# Fitting a nanobody to a SET domain methyltransferase

How can one binder satisfy both greasy side chains and exposed polar groups? This site, on a SET domain-containing protein-lysine N-methyltransferase from Ignavibacteriota, offers leucines, isoleucines and aromatic rings alongside asparagines and bare backbone. Covering carbon is usually favorable, but a polar group stripped of water needs a new partner.

The target sequence: MKSLDKGWEDKFVIKKSKIKGAGKGVFATKEIKKGEHIGYYTGKAIKAKQLDKEPYISSLFILQITKNHFIYGEGKESNFVSFINHSNKPNAELIVSTRWKTGRIAAIRKIKPGEEIFYNYSDGYWKALEKTPG

The starting nanobody (VHH): QVQLVESGGGLVRTGGSLRLSCAASGSRDKALVFKWYRQAPGLQREWIATIYTGGFIVYASSVEGRFTGSRENEETVYLYLNNLEPEDTAVYYCEVTIVDTGETYWGQGTQVTVSS

The two are predicted to dock like this:
């Protein structure tokens, strides 16, 4: 696990998600302020041409950073952030830095202890489509 | 419960084009990954493309450059089949997976027939 989010267990816990059938999710154990950093999405960096081969083609844990830079969010190099589930009414957001080739999650509002953390997995894609009229 | 409906198949001459669509009803508020497959009679099902939640698309080498996927919205994807050849004749299937649960659903398939 990367040292970037060392001590994350002080504010978060992985347990059964409130989403039926989703298995585990990430919950706040302390108050998280609006704008507060939650964690980096970590994993092995891969290129687009690797996505048509195992183990990546079968994985649901692929985060796109650029057209040719992806993070494989399973296995040894992954962390708790890959357990954060999707919502169309999220309390957190994904922030991508193409310069630093990172994805991180930050709160978009105050999150109370006991709340499950969610972000929208596809929000950035649809916003780009709205800016490209046909 | 998610249900898939594929459409857009048909009969087309060699060199022609078709647009297939896949609509995943009942998937509101879910993050979805779509895959396209095809299966010709007597052959194993062949993966063609994956359309991820972020909108990026990965293609099988057999169709890269000729087939183009797109995602209209969270619940609907297309597959554009260009420069079709008789060897592309198959039933084309859409698969959708709910990322958070891993639950996977399949459509009934849509027939594509390419005549010489």
């Amino acid at each position: 696990m990367k040292s970037l989010d060392k001590g994350w267990e002080d504010k978060f816990v992985i347990k059964k998600s409130k989403i039926k059938g989703a298995g585990k999710g990430v919950f706040a154990t302390k108050e998280i302020k609006k704008g507060e950093h939650i964690g980096y999405y970590t994993g092995k960096a891969i290129k687009a041409k690797q996505l048509d081969k195992e183990p990546y083609i079968s994985s649901l844990f692929i985060l796109q950073i650029t057209k040719n830079h992806f993070i494989y969010g399973e296995g040894k190099e992954s962390n708790f952030v890959s357990f954060i589930n999707h919502s169309n009414k999220p309390n957190a957001e994904l922030i991508v830095s193409t310069r630093w080739k990172t994805g991180r999650i930050a709160a978009i509002r105050k999150i109370k202890p006991g709340e499950e953390i969610f972000y929208n997995y596809s929000d950035g894609y649809w916003k780009a489509l709205e800016k490209t009229p046909g | 419960q998610v249900q898939l409906v594929e459409s857009g198949g048909g009969l087309v001459r060699t060199g022609g084009s078709l647009r297939l669509s896949c609509a995943a009803s009942g998937s509101r508020d879910k993050a979805l990954v779509f895959k396209w497959y095809r299966q010709a009679p007597g052959l194993q099902r062949e993966w063609i493309a994956t359309i991820y939640t972020g909108g990026f698309i990965v293609y099988a080498s057999s169709v890269e450059g000729r087939f183009t996927g797109s995602r209209e919205n969270e619940e609907t994807v297309y597959l554009y089949l260009n420069n079709l050849e008789p060897e592309d004749t198959a039933v084309y299937y859409c698969e959708v997976t709910i990322v958070d649960t891993g639950e996977t659903y399949w459509g009934q398939g849509t027939q594509v027939t390419v005549s010489s």

All structures and outcomes here are computed predictions, untested by experiment. Numbering runs sequentially along each chain and follows no antibody scheme. Residues belong to the binder unless marked as the target's. Each design modifies the incumbent, the best design so far.

## 1. K30S/Y52R

K30 in CDR1 grazes target H86, and Y52 in CDR2 rests against target I62. Does K30S/Y52R reduce affinity?

Prediction: No, affinity seems to increase, and this becomes the incumbent. R52 keeps the packing and hydrogen-bonds to the backbone of target Y56 and S59, while S30 stays peripheral. Framework E74 gains a bond to target S122, and K35 loses its bond to target I57. Arginine's reach toward backbone carbonyls plausibly helps, though neither change is tested alone.

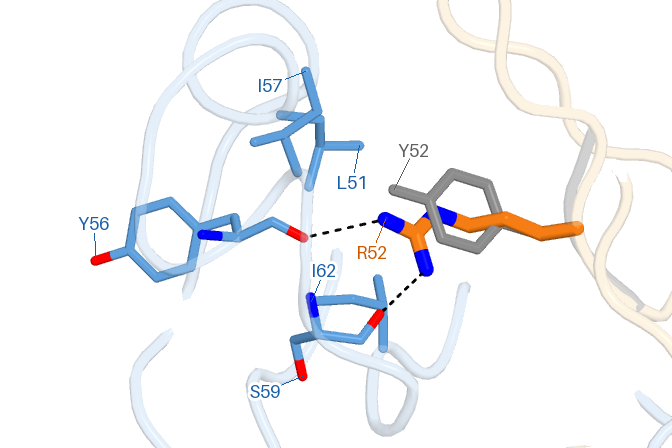
Y52R near target Y56, S59 and I62, with the old side chain gray, the new orange and target residues blue. Here and below, any dashes link polar atoms that lie close in one sampled model; a bond that most other predictions lack is treated as absent in the text.

## 2. G54K/T101V

G54 in CDR2 skims target S122 and W126, while T101 in CDR3 lies against target G21. Should G54K/T101V be avoided?

Prediction: Yes, binding drops sharply. V101 adds target A22, but contacts with target L60, D52 and S122 are lost elsewhere. Lysine may fit poorly where glycine sat, or the threonine hydroxyl may matter.

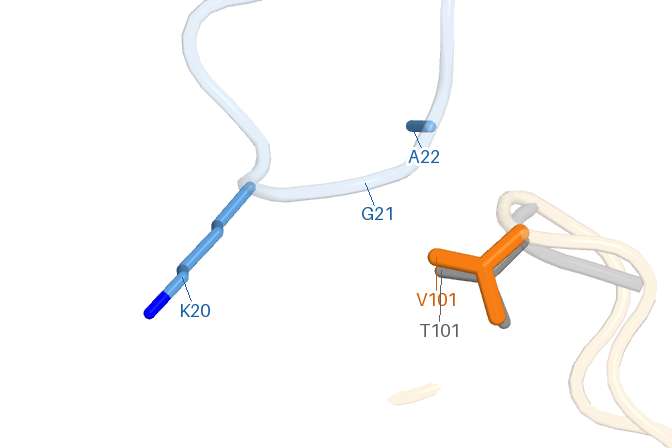
T101V beside target K20, G21 and A22.

## 3. R52M/G54V

R52 bonds to the target backbone, and G54 makes only glancing contact. Is binding increased, decreased or unchanged by R52M/G54V?

Prediction: Greatly decreased, with no reliable placement of the binder. Methionine cannot donate arginine's hydrogen bonds, and valine may strain the loop.

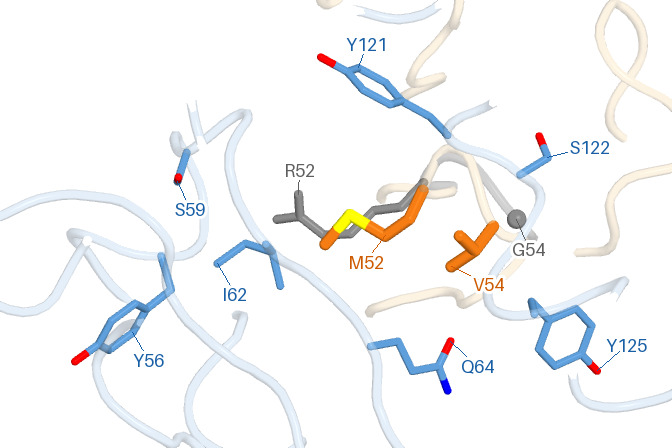
R52M/G54V near target Y56, S59 and S122.

## 4. D29Q/V99F

D29 in CDR1 hydrogen-bonds to target N88, and V99 in CDR3 leans on target Y121. Would D29Q/V99F bind more weakly than the incumbent, or more strongly?

Prediction: Much more weakly, most likely. The binding geometry is uncertain, so crowding by the larger side chains is only a guess.

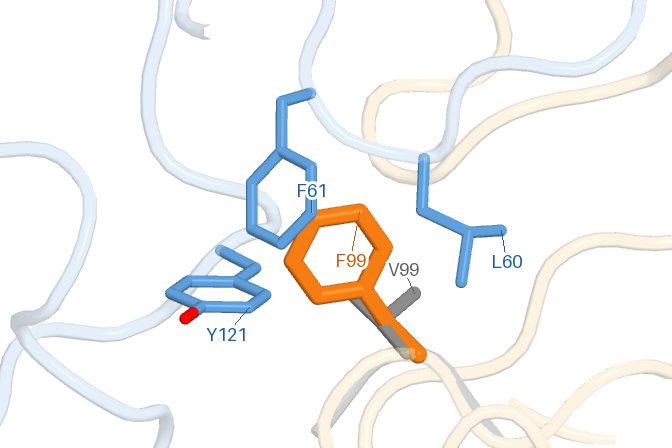
V99F overlaid on the incumbent's pose, near target L60, F61 and Y121.

## 5. Y59R/D100W

Consider Y59R/D100W. Y59 in CDR2 brushes target D52, while D100 in CDR3 nestles against target N85 and H86, bonding to the latter's backbone and to target Y121. Does the pair raise, lower or preserve binding?

Prediction: It lowers binding considerably. R59 remains marginal, and W100 meets target I19, A22 and N85 without those hydrogen bonds. Nonpolar bulk appears to be a poor substitute.

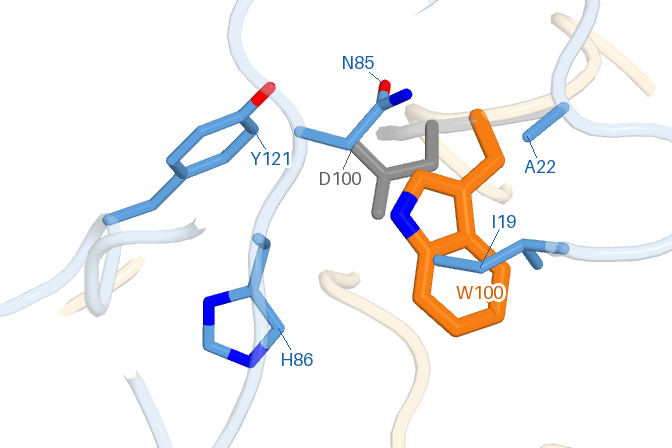
D100W among target I19, A22, N85 and H86.

## 6. R52Y/F56H/I98W/D100S

R52 and D100 both grip the target backbone. F56 in CDR2 covers target L51, Q64 and F70, and I98 in CDR3 grazes target L60. Does R52Y/F56H/I98W/D100S reduce affinity?

Prediction: Yes, it seems to fall steeply, and no dependable complex emerges. Polar and nonpolar contacts change together, so blame cannot be assigned.

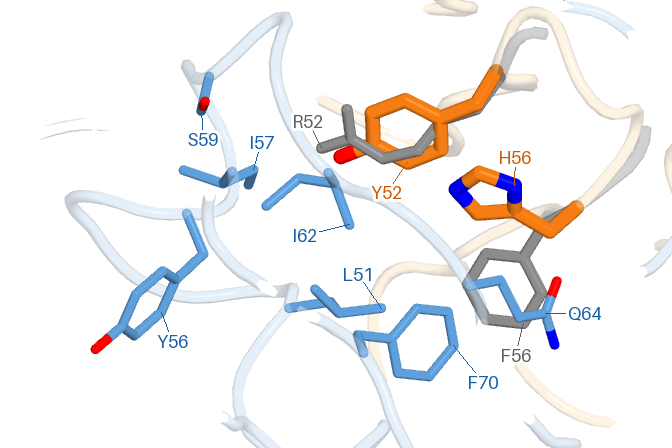
F56H and R52Y near target L51, I62 and F70.

## 7. D29Q/T53W/D100S/T101I

D29 engages target N88, T53 in CDR2 meets target Y121, and D100 and T101 contact target H86 and G21, respectively. Should D29Q/T53W/D100S/T101I be avoided?

Prediction: Yes, binding drops heavily. Q29 still bonds to target N88, W53 bonds to the backbone of target Y121, and I101 adds target A22. However, S100 trades aspartate's contacts for target I19, a loss that may outweigh the gains.

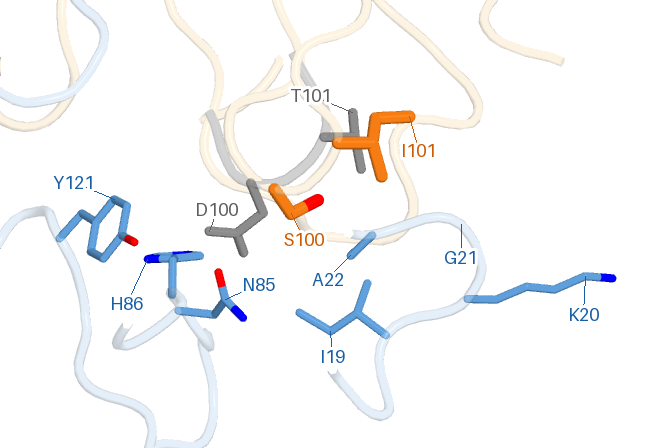
D100S/T101I near target I19, G21, A22 and H86.

## 8. S30P/T101H

S30 lightly touches target H86 and N88, and T101 sits on target G21. Does S30P/T101H leave binding increased, decreased or unchanged?

Prediction: Strongly decreased. H101 reaches target A22 and D29 reaches target S87, but V33 loses its packing against target L60. Proline's rigidity or histidine's size may shift the fit.

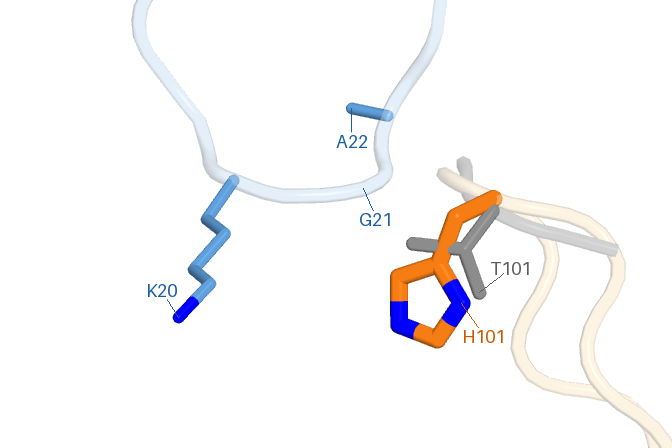
T101H beside target K20, G21 and A22.

## 9. S30A/G54R/F56N/D100R

S30 and G54 lie at the contact's fringe, F56 covers target L51 and F70, and D100 bonds to target H86 and Y121. Would S30A/G54R/F56N/D100R bind more weakly or more strongly?

Prediction: Far more weakly, most likely, with no trustworthy pose. Losing the aromatic ring and accommodating long arginines are both plausible costs.

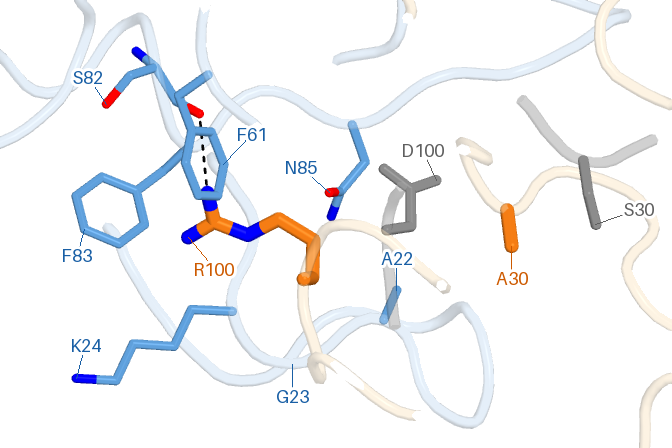
D100R and S30A, with target A22, F83 and N85.

## 10. S30V/K35L/R52I/D100Y

Consider S30V/K35L/R52I/D100Y. S30 is peripheral, K35 in CDR1 just reaches target I57, and R52 and D100 bond to the target backbone. Is binding raised, lowered or preserved?

Prediction: Lowered severely, and the binder's position is unresolved. The greasier replacements probably leave target polar groups without partners.

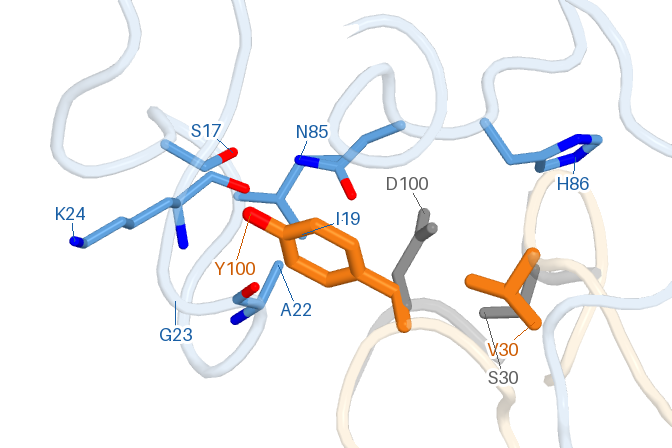
D100Y and S30V overlaid on the incumbent's pose, with target I19, N85 and H86.

## 11. D29A/D100E

D29 bonds to target N88, and D100 to target H86 and Y121. Does D29A/D100E reduce affinity?

Prediction: Yes, affinity seems to decrease. A29 hardly reaches the target, and E100 touches target I19 and H86 without hydrogen bonding. Glutamate keeps the charge, so length may matter at position 100, although D29A could also explain the decline.

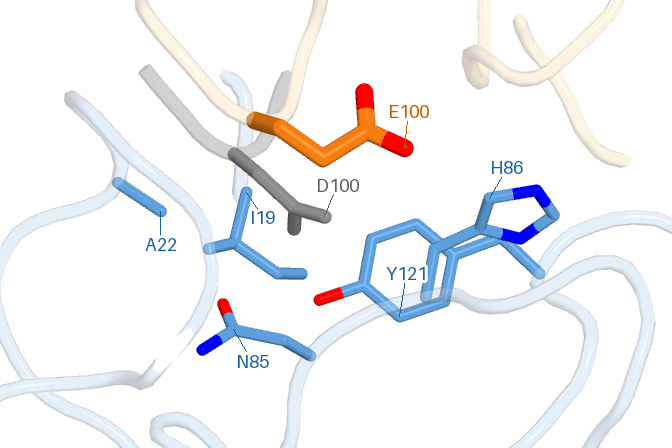
D100E near target I19, H86 and Y121.

## 12. D29T/G102R

D29 holds target N88, while G102 in CDR3 skims target L60. Should D29T/G102R be avoided?

Prediction: Yes, binding drops markedly. R102 settles against target L60 as V33 loses that packing, and T29 makes no lasting contact. S30 and G54 gain hydrogen bonds, but D100 loses its hold on target N85 and the H86 backbone, suggesting a displaced CDR3.

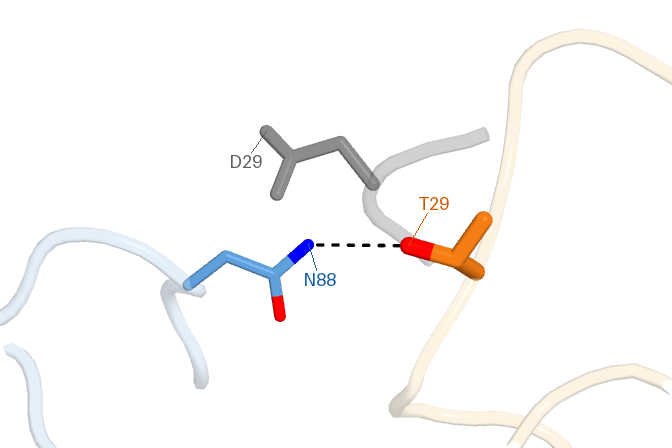
D29T near target N88, with the old binder overlaid on the new pose.

## 13. V58N/D100N

V58 in CDR2 lies against target L51 and D52, and D100 contacts target N85, H86 and Y121. Is binding increased, decreased or unchanged by V58N/D100N?

Prediction: Increased, and both changes enter the incumbent. N58 keeps target L51 and hydrogen-bonds to target D52, and K35 regains its bond to target I57. N100 loses the bond to target Y121 but retains target N85 and the H86 backbone bond. Asparagine is shaped like aspartate, which suggests that position 100 needs this geometry more than a charge.

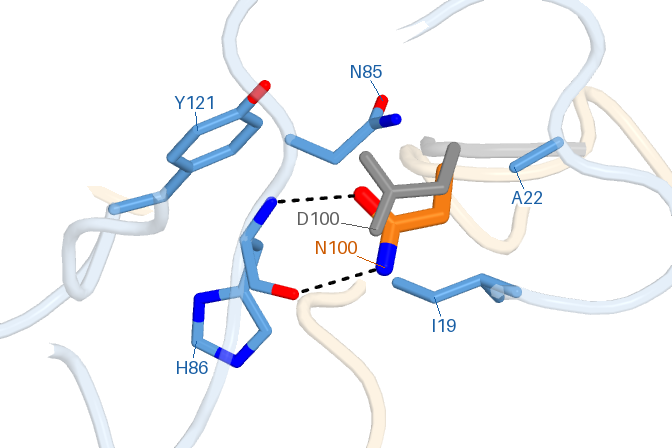
D100N near target N85, H86 and Y121.

## 14. R28W/T101V

R28 in CDR1 has no stable target contact, and T101 rests on target G21. Would R28W/T101V bind more weakly than the new incumbent, or more strongly?

Prediction: Much more weakly, most likely. W28 finds no partner and V101 keeps target G21, but N100 loses its packing against target N85 and H86. As in design 2, the missing hydroxyl is a suspect, perhaps because it helps shape CDR3.

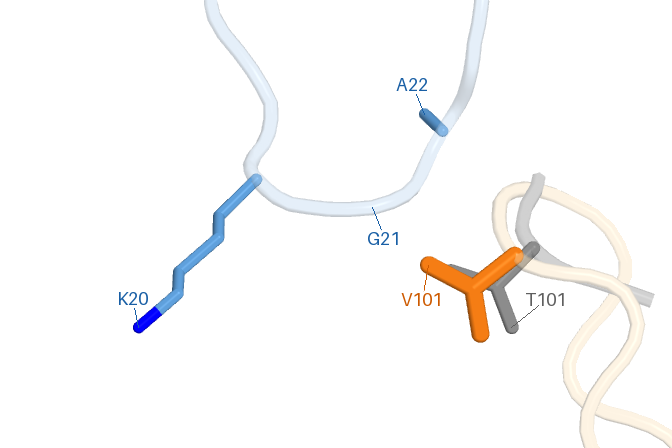
T101V with target K20, G21 and A22.

## 15. V33I/T53V/I57V/N58V

Consider V33I/T53V/I57V/N58V. V33 in CDR1 grazes target L60, T53 meets target Y121, the binder's I57 makes no steady contact, and N58 bonds to target D52. Do these changes raise, lower or preserve binding?

Prediction: They raise it, and all are carried forward. V53 contacts target Y121 and S122, and V58 spans target L51, D52 and I57, while I33 and V57 add no contact. K35 and R52 lose their bonds to target I57 and Y56, respectively, so broader nonpolar packing may be compensating. The N58 hydrogen bond appears dispensable.

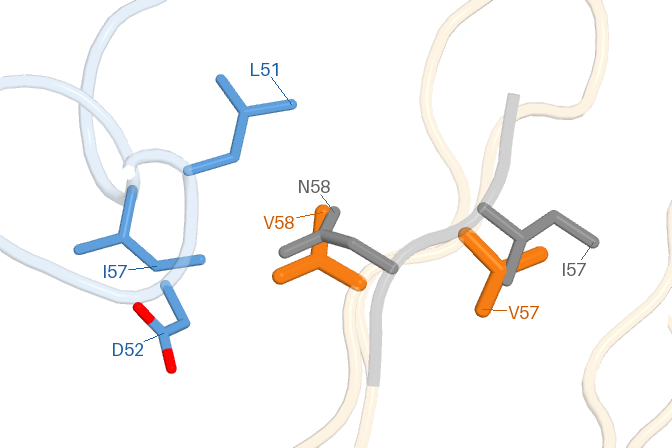
N58V and I57V near target L51, D52 and I57.

## 16. T97P/T101G

In CDR3, T97 brushes target L60 and T101 lies on target G21. Does T97P/T101G reduce affinity?

Prediction: Yes, it seems to plunge, leaving no convincing bound arrangement. Proline restricts a backbone and glycine loosens it, so either could distort the loop.

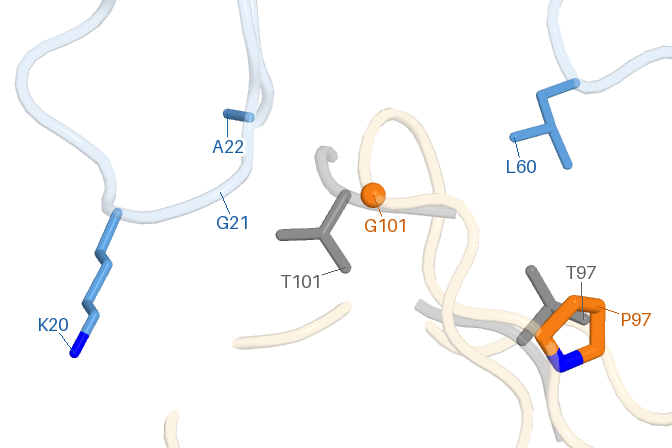
T101G and T97P overlaid on the incumbent's pose, near target G21 and L60.

## 17. R52Y/N100D

R52 touches target I62 and bonds to the backbone of target S59, while N100 bonds to that of target H86. Should R52Y/N100D, which restores starting residues, be avoided?

Prediction: Yes, binding drops sharply. D100 regains target Y121, and D29 and K35 recover hydrogen bonds, yet Y52 only grazes target L51, Y56 and I62. Losing arginine's grip is a likely cause, though the restored negative charge may contribute.

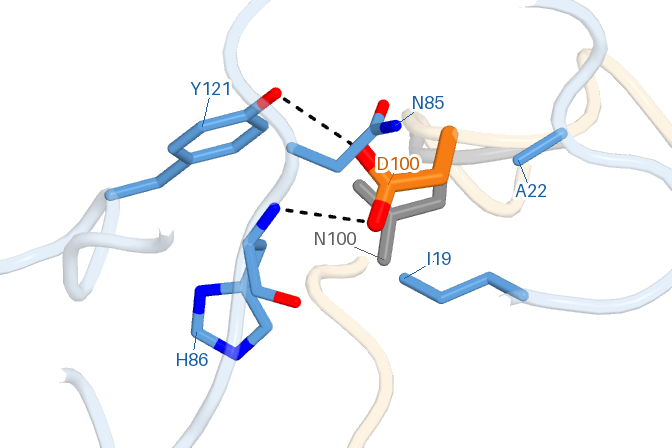
N100D near target N85, H86 and Y121.

## What does this target want?

Design 15 is the best overall and is predicted to bind far better than the start. It carries K30S/V33I/Y52R/T53V/I57V/D100N.

Its sequence: QVQLVESGGGLVRTGGSLRLSCAASGSRDSALIFKWYRQAPGLQREWIATIRVGGFVVYASSVEGRFTGSRENEETVYLYLNNLEPEDTAVYYCEVTIVNTGETYWGQGTQVTVSS

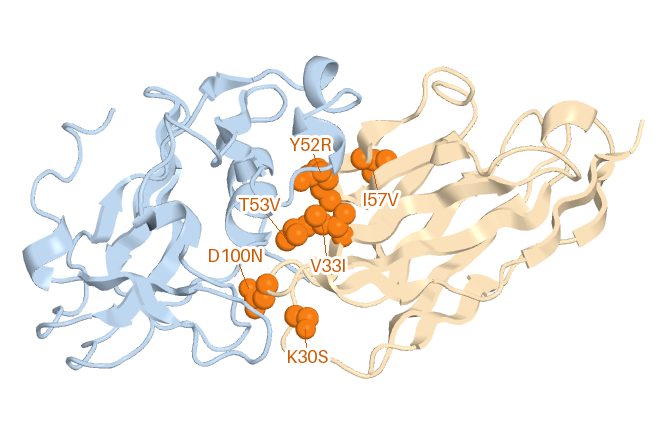
The final complex, with the target pale blue, the binder pale orange and side chains that differ from the start as orange spheres.

The predictions favor polar side chains that reach the target's backbone: a long arginine donor at 52 for target S59, and a compact asparagine at 100 for target H86. Around these they favor nonpolar packing. F56 covers target L51, F70 and Y125, V58 and framework W47 meet target I57, and the small A31, V53 and V99 gather around target Y121. T101 rests on target G21, and E74 bonds to target N88, the earlier partner of D29.

The predictions disfavor long or bulky residues at 100 and every tested replacement of D29, R52, G54, F56 or T101. Because changes always come in groups, these preferences are inferences. Across the designs, extra contact seldom appears to pay when it disturbs the fit at position 52 or 100.